The target was acetoin:2,6-dichlorophenolindophenol oxidoreductase subunit beta from Planctomycetota, possibly a single domain of it: MVLRTEGGVGRCIAAHHSKSLEPWLVNIPGLYVVMPSTPYDAKGLLKAAIRSDNPVVFIEHKATYGQLGAVPNEDYIIPLGKADVKREGSDVTIVSYSRMAMTALEAAEKLAADGINAEVVDLRTVKPMDIDTVAASVKKTSKLVTLCESFAMCGVGAEITRRVIDYKFSDGKSGFDCLKAAPVNLAAKDVPPPMSEPLENASIPTVDDVVSAVKKMMA

The starting design was a 64-residue minibinder: GLVIIIRMDDDVSEDEIIEIIEVVIAIARKKLKNDDDDDDDNKIIDINASDFPEIKEFAREYGL

Predicted starting complex, target first:
Amino acid sequence: MVLRTEGGVGRCIAAHHSKSLEPWLVNIPGLYVVMPSTPYDAKGLLKAAIRSDNPVVFIEHKATYGQLGAVPNEDYIIPLGKADVKREGSDVTIVSYSRMAMTALEAAEKLAADGINAEVVDLRTVKPMDIDTVAASVKKTSKLVTLCESFAMCGVGAEITRRVIDYKFSDGKSGFDCLKAAPVNLAAKDVPPPMSEPLENASIPTVDDVVSAVKKMMA
Amino acid sequence: GLVIIIRMDDDVSEDEIIEIIEVVIAIARKKLKNDDDDDDDNKIIDINASDFPEIKEFAREYGL
């Protein structure tokens, strides 16, 4: 079947789409996209989102509801567009968000047992993106892994990598100048079956996928 | 301001994803087009992505 349209999107779908919302929504001008990985971040970011002049899409994944850590009763706000370094490290930067930040943290613990200290940067806000925090991390570690649940094509991981590469530091160096290895983008596979089955939801990256990719990058 | 909360899980189907995207676009277009919320009109729209009847109700409210 061939889908054709003039000026609109039909409900007639020839193939299945990614189960991730954010790649679609970041392309809407003026719309902010926030994806916390912890209840603490969710509370603080929601307060900032309410105060935003831009409309905010606030995407929570139920898999993150079990994240450990008390949410204080105190009144606090977390600014939109501010990433969080959830784990400090010097060997590689893993940039992620939402439930993949939980996956990144678990992988970082396994890597530490093997002597590899990964820094985990949780974007928390996908748009506007805190590229300053990401670039500072990559300047320190010289290696970038992006970890997303969505497909790789036109995904948030590709945007993170592009913005790191062309980032300009105050000393005149670029993010490209800081890299000692090609960035690695870990994302859901977009390989549909050729014959009639619905697109299998491409397997999202696992903890072992992250560990394996980092070990290969460090070799 | 306008906050659209979307509660995702693994049970959300591809058809539900498309409907949620259409609803979000419709809500956002109304806000971005009119910009009549520089008043104190804070609005929170909370969508459970696995509750398809709820999503249909939002779609109807926004003319979809």
């Amino acid at each position: 079947m061939v889908l054709r349209t003039e000026g609109g999107v039909g409900r007639c779908i020839a193939a299945h789409h990614s189960k991730s919302l954010e790649p679609w929504l970041v392309n809407i001008p003026g719309l902010y996209v926030v994806m916390p990985s912890t209840p603490y971040d969710a509370k603080g970011l929601l307060k900032a989102a309410i105060r935003s002049d831009n409309p905010v899409v606030f995407i929570e994944h139920k898999a993150t509801y079990g994240q450990l850590g008390a949410v204080p009763n105190e009144d606090y706000i977390i600014p939109l567009g501010k990433a969080d370094v959830k784990r400090e490290g010097s060997d590689v930067t893993i940039v992620s968000y939402s439930r993949m930040a939980m996956t990144a943290l678990e992988a970082a613990e396994k890597l530490a047992a093997d002597g590899i200290n990964a820094e985990v940067v949780d974007l928390r806000t996908v748009k506007p993106m805190d590229i300053d925090t990401v670039a500072a991390s990559v300047k320190k570690t010289s290696k970038l892994v992006t970890l997303c649940e969505s497909f790789a094509m036109c995904g948030v991981g590709a945007e993170i990598t592009r913005r790191v590469i062309d980032y300009k530091f105050s000393d005149g160096k670029s993010g490209f100048d800081c890299l000692k290895a090609a960035p690695v983008n870990l994302a859901a596979k977009d390989v549909p079956p050729p014959m009639s089955e619905p697109l299998e939801n491409a397997s999202i990256p696992t903890v072992d996928d992250v560990v394996s990719a980092v070990k290969k990058m460090m070799a | 301001g306008l906050v659209i909360i979307i509660r995702m899980d693994d049970d959300v189907s591809e058809d539900e994803i498309i409907e949620i995207i259409e609803v979000v676009i419709a809500i956002a277009r109304k806000k971005l087009k009119n910009d009549d919320d520089d008043d104190d009109d804070n609005k929170i729209i909370d969508i459970n992505a696995s509750d398809f009847p709820e999503i249909k109700e939002f779609a109807r409210e926004y003319g979809l």

The site centred on a target strand, V56 to H61, with which the binder's first strand paired through backbone hydrogen bonds. The binder's first helix lay against hydrophobic target residues L21, W24, L25 and I28, while the loop joining strand to helix met the positively charged target residues K62 and R99.

All structures and changes in binding were computed, not measured. Each design was made by mutating the best binder so far, called the template.

## Design 1: L2Q, I6V, I21R

In the starting binder, L2 rested on target P55, I6 on target L21 and V57, and I21 on target L21 and W24. The design ranked higher and became the template.

Binder Q2 and V6 kept their backbone hydrogen bonds but lost their packing, and R21 retained only target W24. Elsewhere, binder I4 gained contact with target V57, and the V12 backbone bonded to target K19. A small resettling of the interface may have outweighed the losses, but no single mutation could be credited.

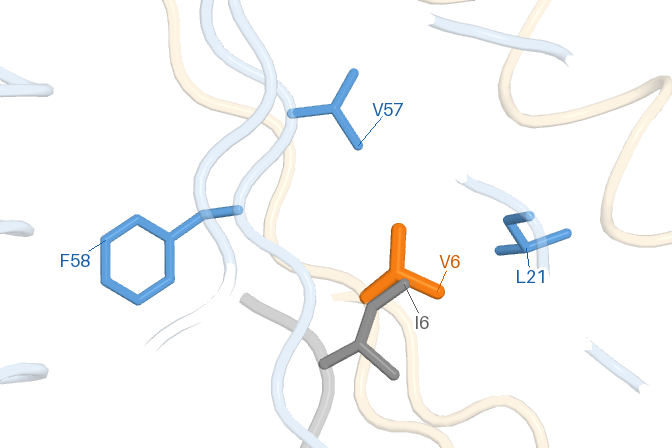
Binder mutation I6V beside target L21, V57 and F58, with the old side chain gray, the new one orange and target residues blue. Dashes in these pictures mark polar contacts in a single prediction; the text counts only contacts that most of the models share.

## Design 2: I4R, R7L, L32A

Binder I4 paired with the target strand and touched its V57, R7 grazed target E60 and Y65, and L32 covered target G30 and P55. Predicted binding was greatly reduced, and the template stood.

No reliable pose emerged. A charge beside hydrophobic target V57, or the loss of leucine's bulk, could have been responsible.

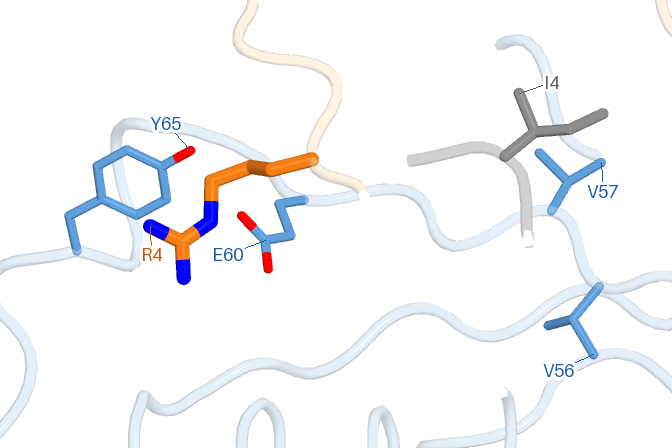
Binder mutation I4R with target V56, V57, E60 and Y65.

## Design 3: D9L, V12A, A28G

In the binder loop, D9 formed a salt bridge with target K62 and the V12 backbone bonded to target K19; in the helix, A28 touched target L31. This combination ranked far lower and was dropped.

The binder could not be placed with confidence. Glycine may have loosened the helix while the other mutations altered the loop.

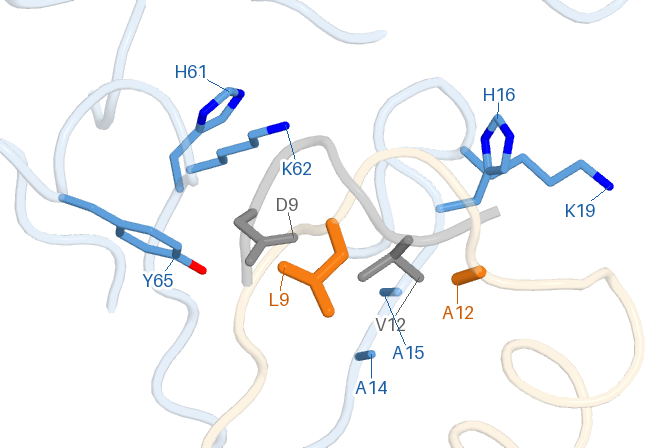
Binder mutations D9L and V12A near target K19, H61 and K62.

## Design 4: R7H, V12E, E14D

Binder R7 brushed target E60 and Y65, V12 bonded to target K19, and E14, early in the helix, hydrogen-bonded to the backbone of target H16. The result fell far below the template, which was kept.

Its pose was too uncertain to interpret. One possibility was that replacing the branched, nonpolar valine with a charge reshaped the loop.

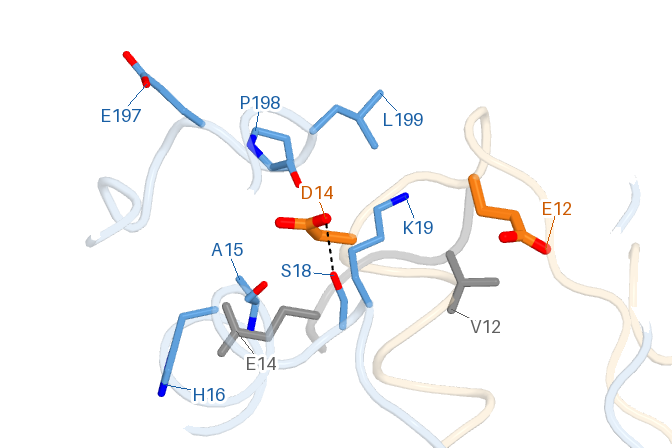
Binder mutations E14D and V12E near target H16, S18 and K19.

## Design 5: D10Y, E14Y, L32R

Binder D10 made a salt bridge with target R99, although it also lay near the like charge of target E149. Binder E14 met target H16, and L32 met target G30 and P55. Predicted binding dropped sharply, so none of the mutations was retained.

No dependable arrangement was found. Losing the salt bridge and charging a hydrophobic contact were both plausible costs.

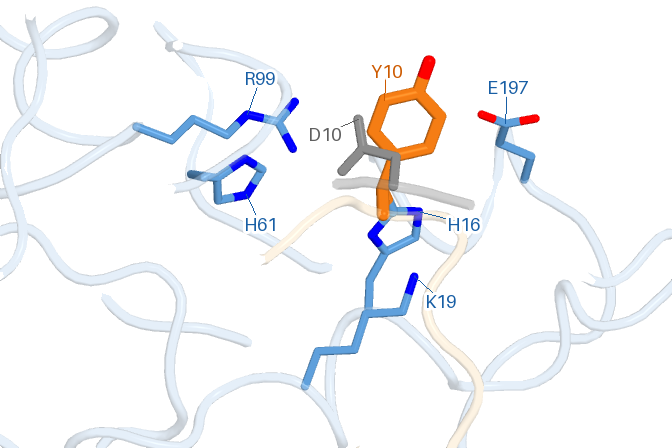
Binder mutation D10Y among target K19, H61 and R99.

## Design 6: V3A, V12A, E14K

On the binder strand, V3 nestled against target A49 and I50; further along, V12 and E14 bonded to target K19 and H16, respectively. The design ranked far lower and was set aside.

Its contacts could not be assigned. Trimming both valines probably removed useful packing, though the charge reversal might also have mattered.

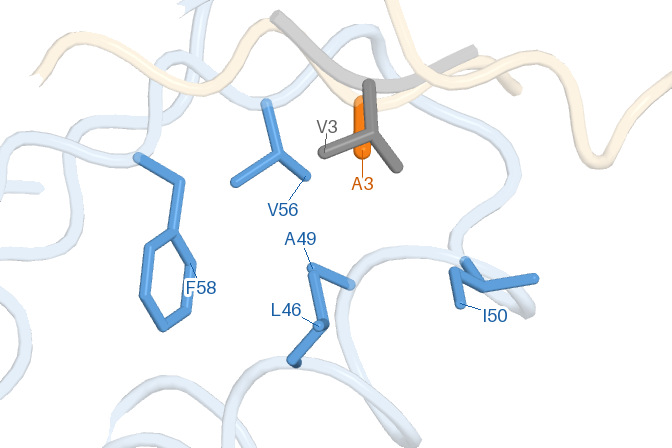
Binder mutation V3A facing target L46, A49 and I50.

## Design 7: G1Y, D10Y, R21I

Binder G1 made backbone hydrogen bonds with target I50 and S52, D10 paired with target R99, and R21, here reverted to isoleucine, lay on target W24. A large reduction in predicted binding left the template in place.

The model gave no trustworthy pose. The bulky tyrosines may have fitted poorly at the terminus and in the loop.

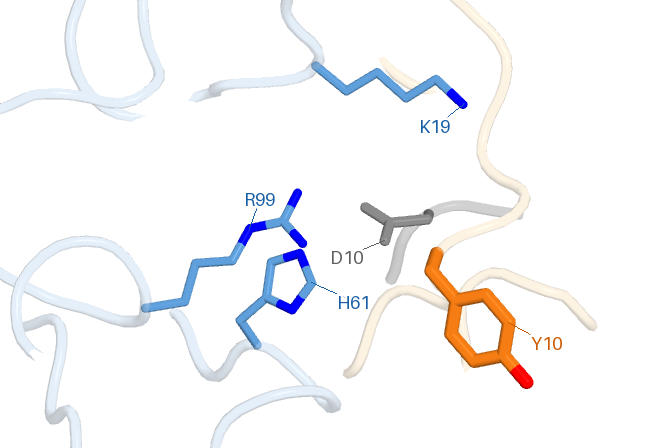
Binder mutation D10Y with target K19, H61 and R99.

## Design 8: D9E, E14Q, I44V

Binder D9 paired with target K62, E14 engaged target H16, and I44, on the second strand, touched target I50. Although chemically conservative, the design ranked far lower and was discarded.

With the pose unresolved, contacts offered no explanation for so large a change.

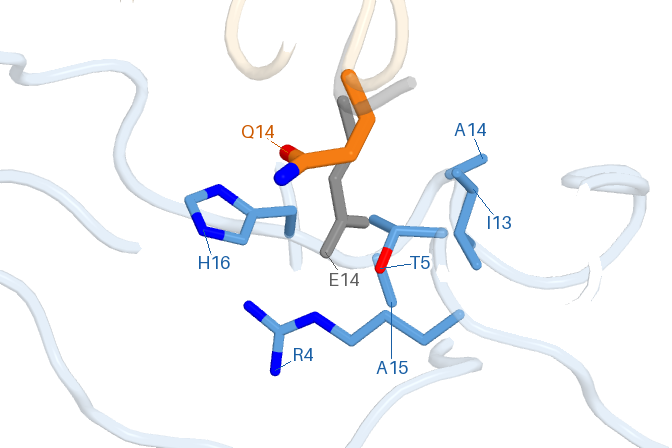
Binder mutation E14Q near target A14, A15 and H16.

## Design 9: I4V, I17T, I20L

Three binder isoleucines were replaced: I4 against target V57, I17 against target K19 and L21, and I20 at the fringe of target L21. Predicted binding was much reduced, and the template was retained.

The binder's position was uncertain. Smaller side chains at positions 4 and 17, one of them polar, may have thinned the hydrophobic packing.

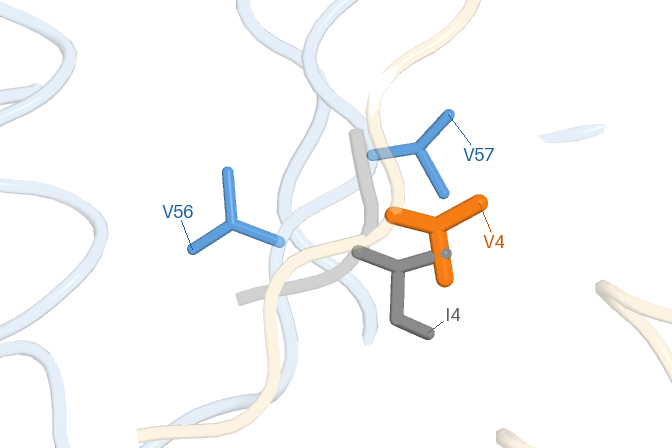
Binder mutation I4V beside target V56 and V57.

## Design 10: I17V, A28E, L32T

Along the binder helix, I17 contacted target K19 and L21, A28 touched target L31, and L32 lay over target G30 and P55. This design ranked far lower and went no further.

No convincing complex was predicted. Glutamate and threonine probably suited this largely nonpolar surface poorly, since burying polar groups costs them their contact with water.

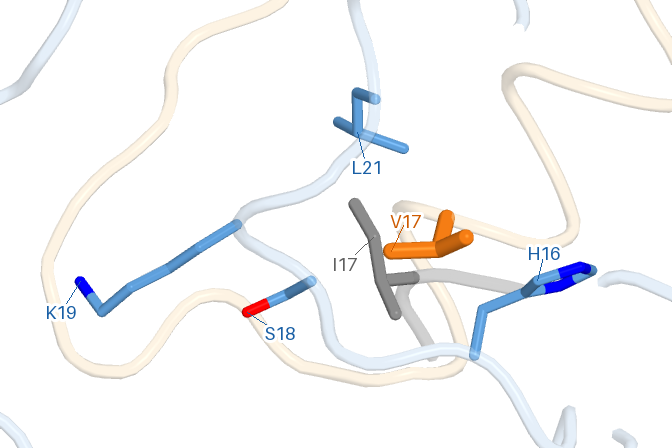
Binder mutation I17V near target K19 and L21.

## Design 11: M8E, V12I, R21Q

Binder M8 ended the paired strand with its side chain on target L21, while V12 bonded to target K19 and R21 leaned on target W24. Predicted binding fell steeply, leaving the template as it was.

The new contacts could not be established. Placing a carboxylate against target L21 was a likely liability.

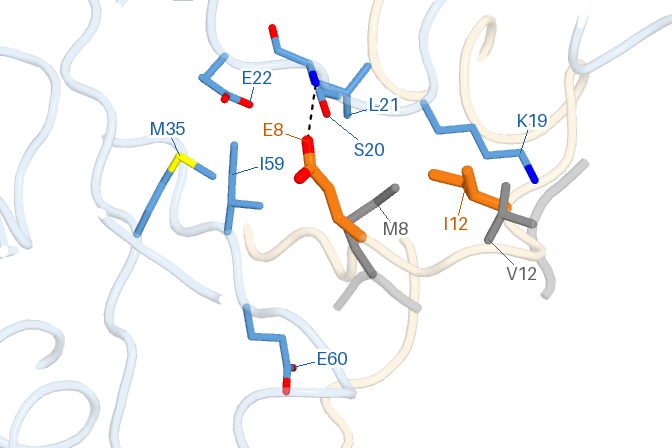
Binder mutations M8E and V12I with target K19, L21 and I59.

## Design 12: D9S, E14D, I17M

Binder D9 held the salt bridge to target K62, E14 bonded to target H16, and I17 sat against target K19 and L21. Predicted binding was improved, and this design became the template.

Binder S9 still touched target K62, so that salt bridge appeared dispensable. Binder D14 only skimmed target H17 and K19, M17 kept both of isoleucine's partners, and V24 lost contact with target V57. Flexible methionine may have fitted better, but the contacts did not clearly explain the gain.

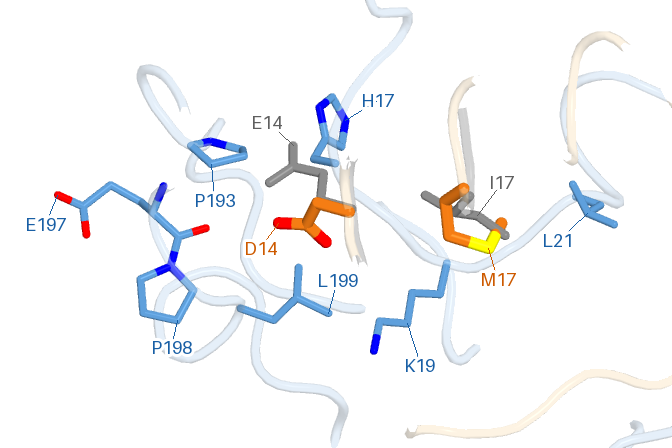
Binder mutations E14D and I17M near target H17, K19 and L21.

## Design 13: G1R, I5A, L64I

The backbone of binder G1 bonded to target I50, I5 rested on target L46, and L64 had no lasting target contact. The mutant ranked far lower and was not carried forward.

It lacked a well-defined pose. Alanine may have left a gap beside target L46, or arginine may have disturbed the terminus.

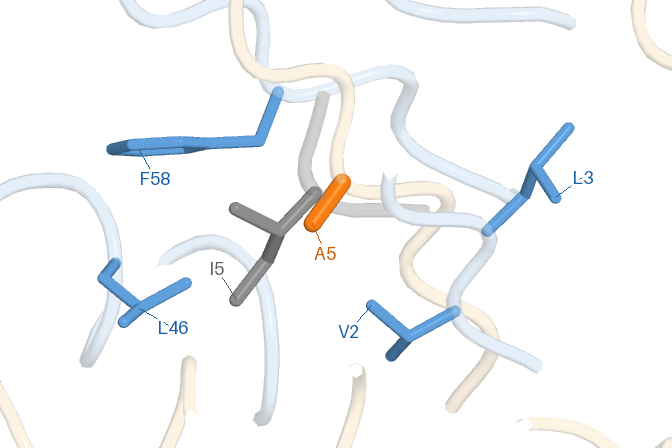
Binder mutation I5A beside target L46 and F58.

## Design 14: G1Q, D14T, I44E

Binder G1 and I44 both met target I50, through backbone and side chain respectively, while D14 lightly touched target H17 and K19. Predicted binding was greatly reduced, and the template stayed.

No placement was reliable. Losing glycine's flexibility or setting a charge against target I50 could have unsettled this end of the interface.

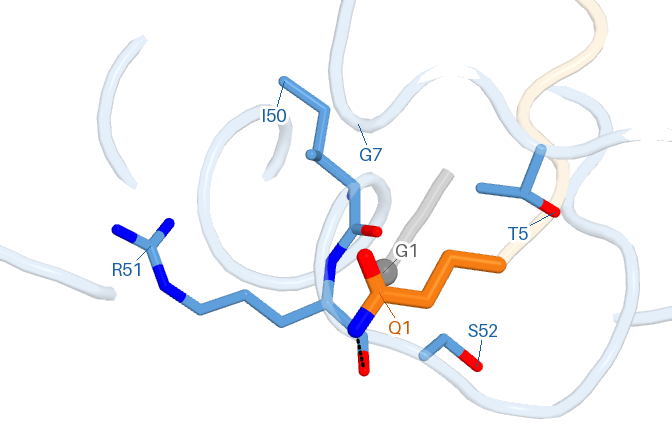
Binder mutation G1Q near target I50, R51 and S52.

## Design 15: R7H, I20L, K31M

In the current template, R7 formed a salt bridge with target E60, I20 made no steady target contact, and K31 lay against target P55. The design ranked higher and took over as template.

Binder H7 traded the salt bridge for a hydrogen bond to target Y65, L20 reached target L21, and M31 stayed on target P55. Binder M8 also gained target I59 and H61. Broader nonpolar packing probably helped, though the mutations were not separated. With R7H and E14D now both in improved designs, V12E became the likeliest cause of the drop in design 4.

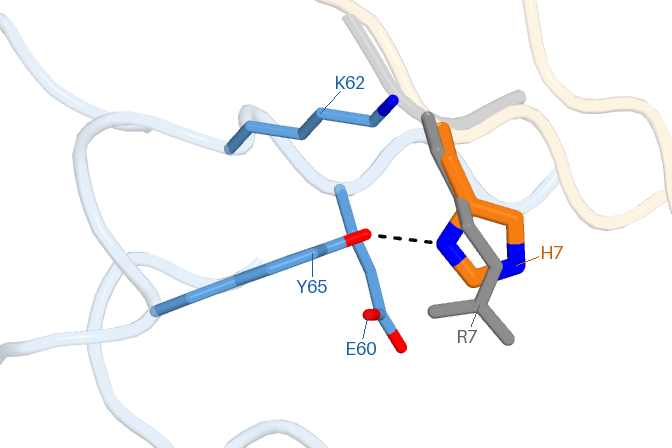
Binder mutation R7H among target E60, K62 and Y65.

## Design 16: R29E, D46E, D51N

Binder R29 in the helix, D46 in the second strand and D51 in a loop all lacked persistent target contacts. Predicted binding was essentially unchanged, and the template was kept.

The replacements also stayed clear of the target, which probably explained why even a charge reversal was tolerated.

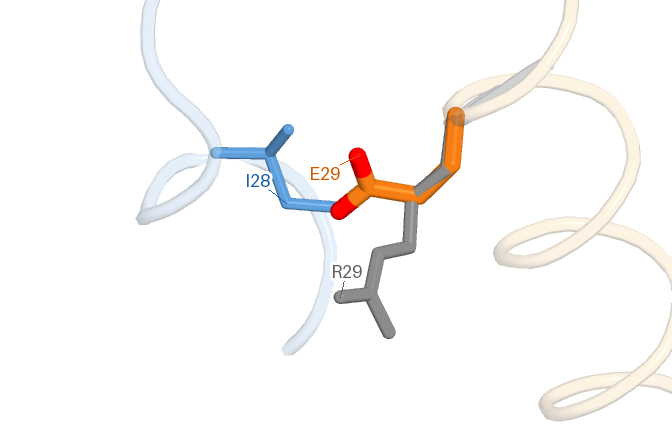
Binder mutation R29E with target I28.

## Design 17: V24T, L32V, D35A

Binder V24 touched target L25 and V57, L32 covered target G30 and P55, and D35 had no regular target partner. The design ranked far lower and was rejected.

Binder T24 lost target V57, V32 exchanged target G30 for L31, and A35 reached target P55. Other helix contacts shifted, and binder N48 lost its hydrogen bond to target K62. A hydroxyl in a hydrophobic patch and a shorter side chain at position 32 may have seated the helix less well.

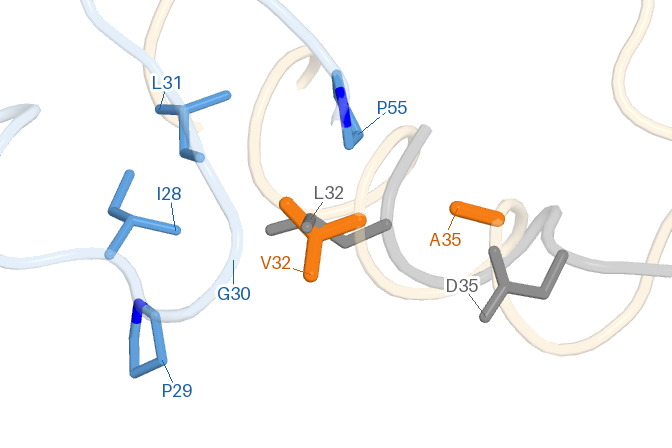
Binder mutations L32V and D35A near target G30, L31 and P55.

## Design 18: I5L, V6L, D10E

Binder I5 lay on target L46 and F58, V6 touched target L21, and D10 paired with target R99. Predicted binding was reduced, so the template remained.

Binder L5 exchanged target L46 for E60, L6 moved from target L21 to I59, and E10 kept the salt bridge. Binder M8 also lost target L21, and D14 lost target A15 and H16. Leucine may have suited this strand less well than the β-branched isoleucine and valine, though D10E could have contributed.

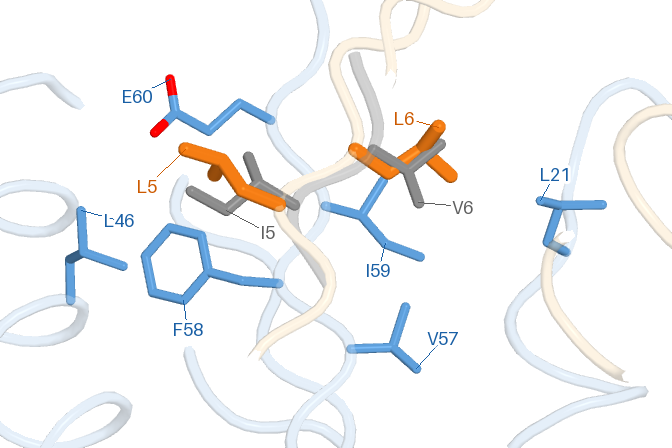
Binder mutations V6L and I5L with target L21, L46, F58 and I59.

## What the target favored

The best binder was design 15, which ranked far higher than the start and carried L2Q, I6V, R7H, D9S, E14D, I17M, I20L, I21R and K31M: GQVIIVHMSDDVSDDEMIELREVVIAIARKMLKNDDDDDDDNKIIDINASDFPEIKEFAREYGL

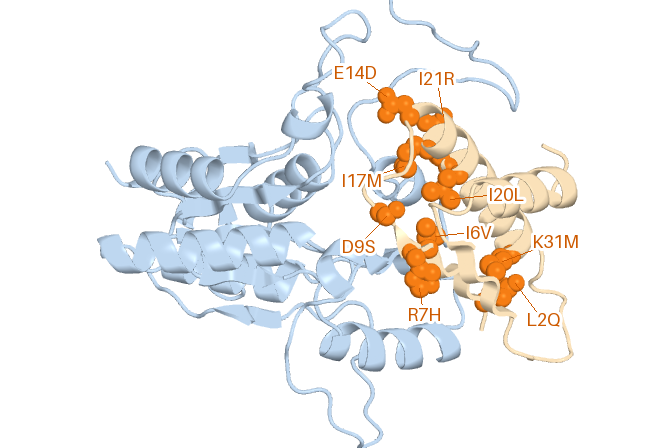
The final complex, with the target pale blue, the binder pale orange and side chains that differ from the start as orange spheres.

Because mutations always came in groups, preferences at single positions remained inferences. The predictions favored a binder strand paired with target V56, F58 and E60, carrying β-branched hydrophobic residues at positions 3 to 6 and methionine at 8. They also favored a nonpolar helix face, with binder M17 and L20 on target L21, V24 on target L25 and V57, A28 on target L31, and M31 and L32 on target P55.

Around this core, the higher-ranking binders all kept G1 and I44 at target I50, D10 opposite target R99, V12 by target K19, and the long R21 side chain on target W24. Histidine at binder position 7 and serine at 9 served without salt bridges, and positions 29, 46 and 51 tolerated change. The predictions argued against replacing binder G1, D10 or V12, shortening L32, trimming the hydrophobic strand residues to alanine, or putting polar or charged groups into the hydrophobic core of the interface.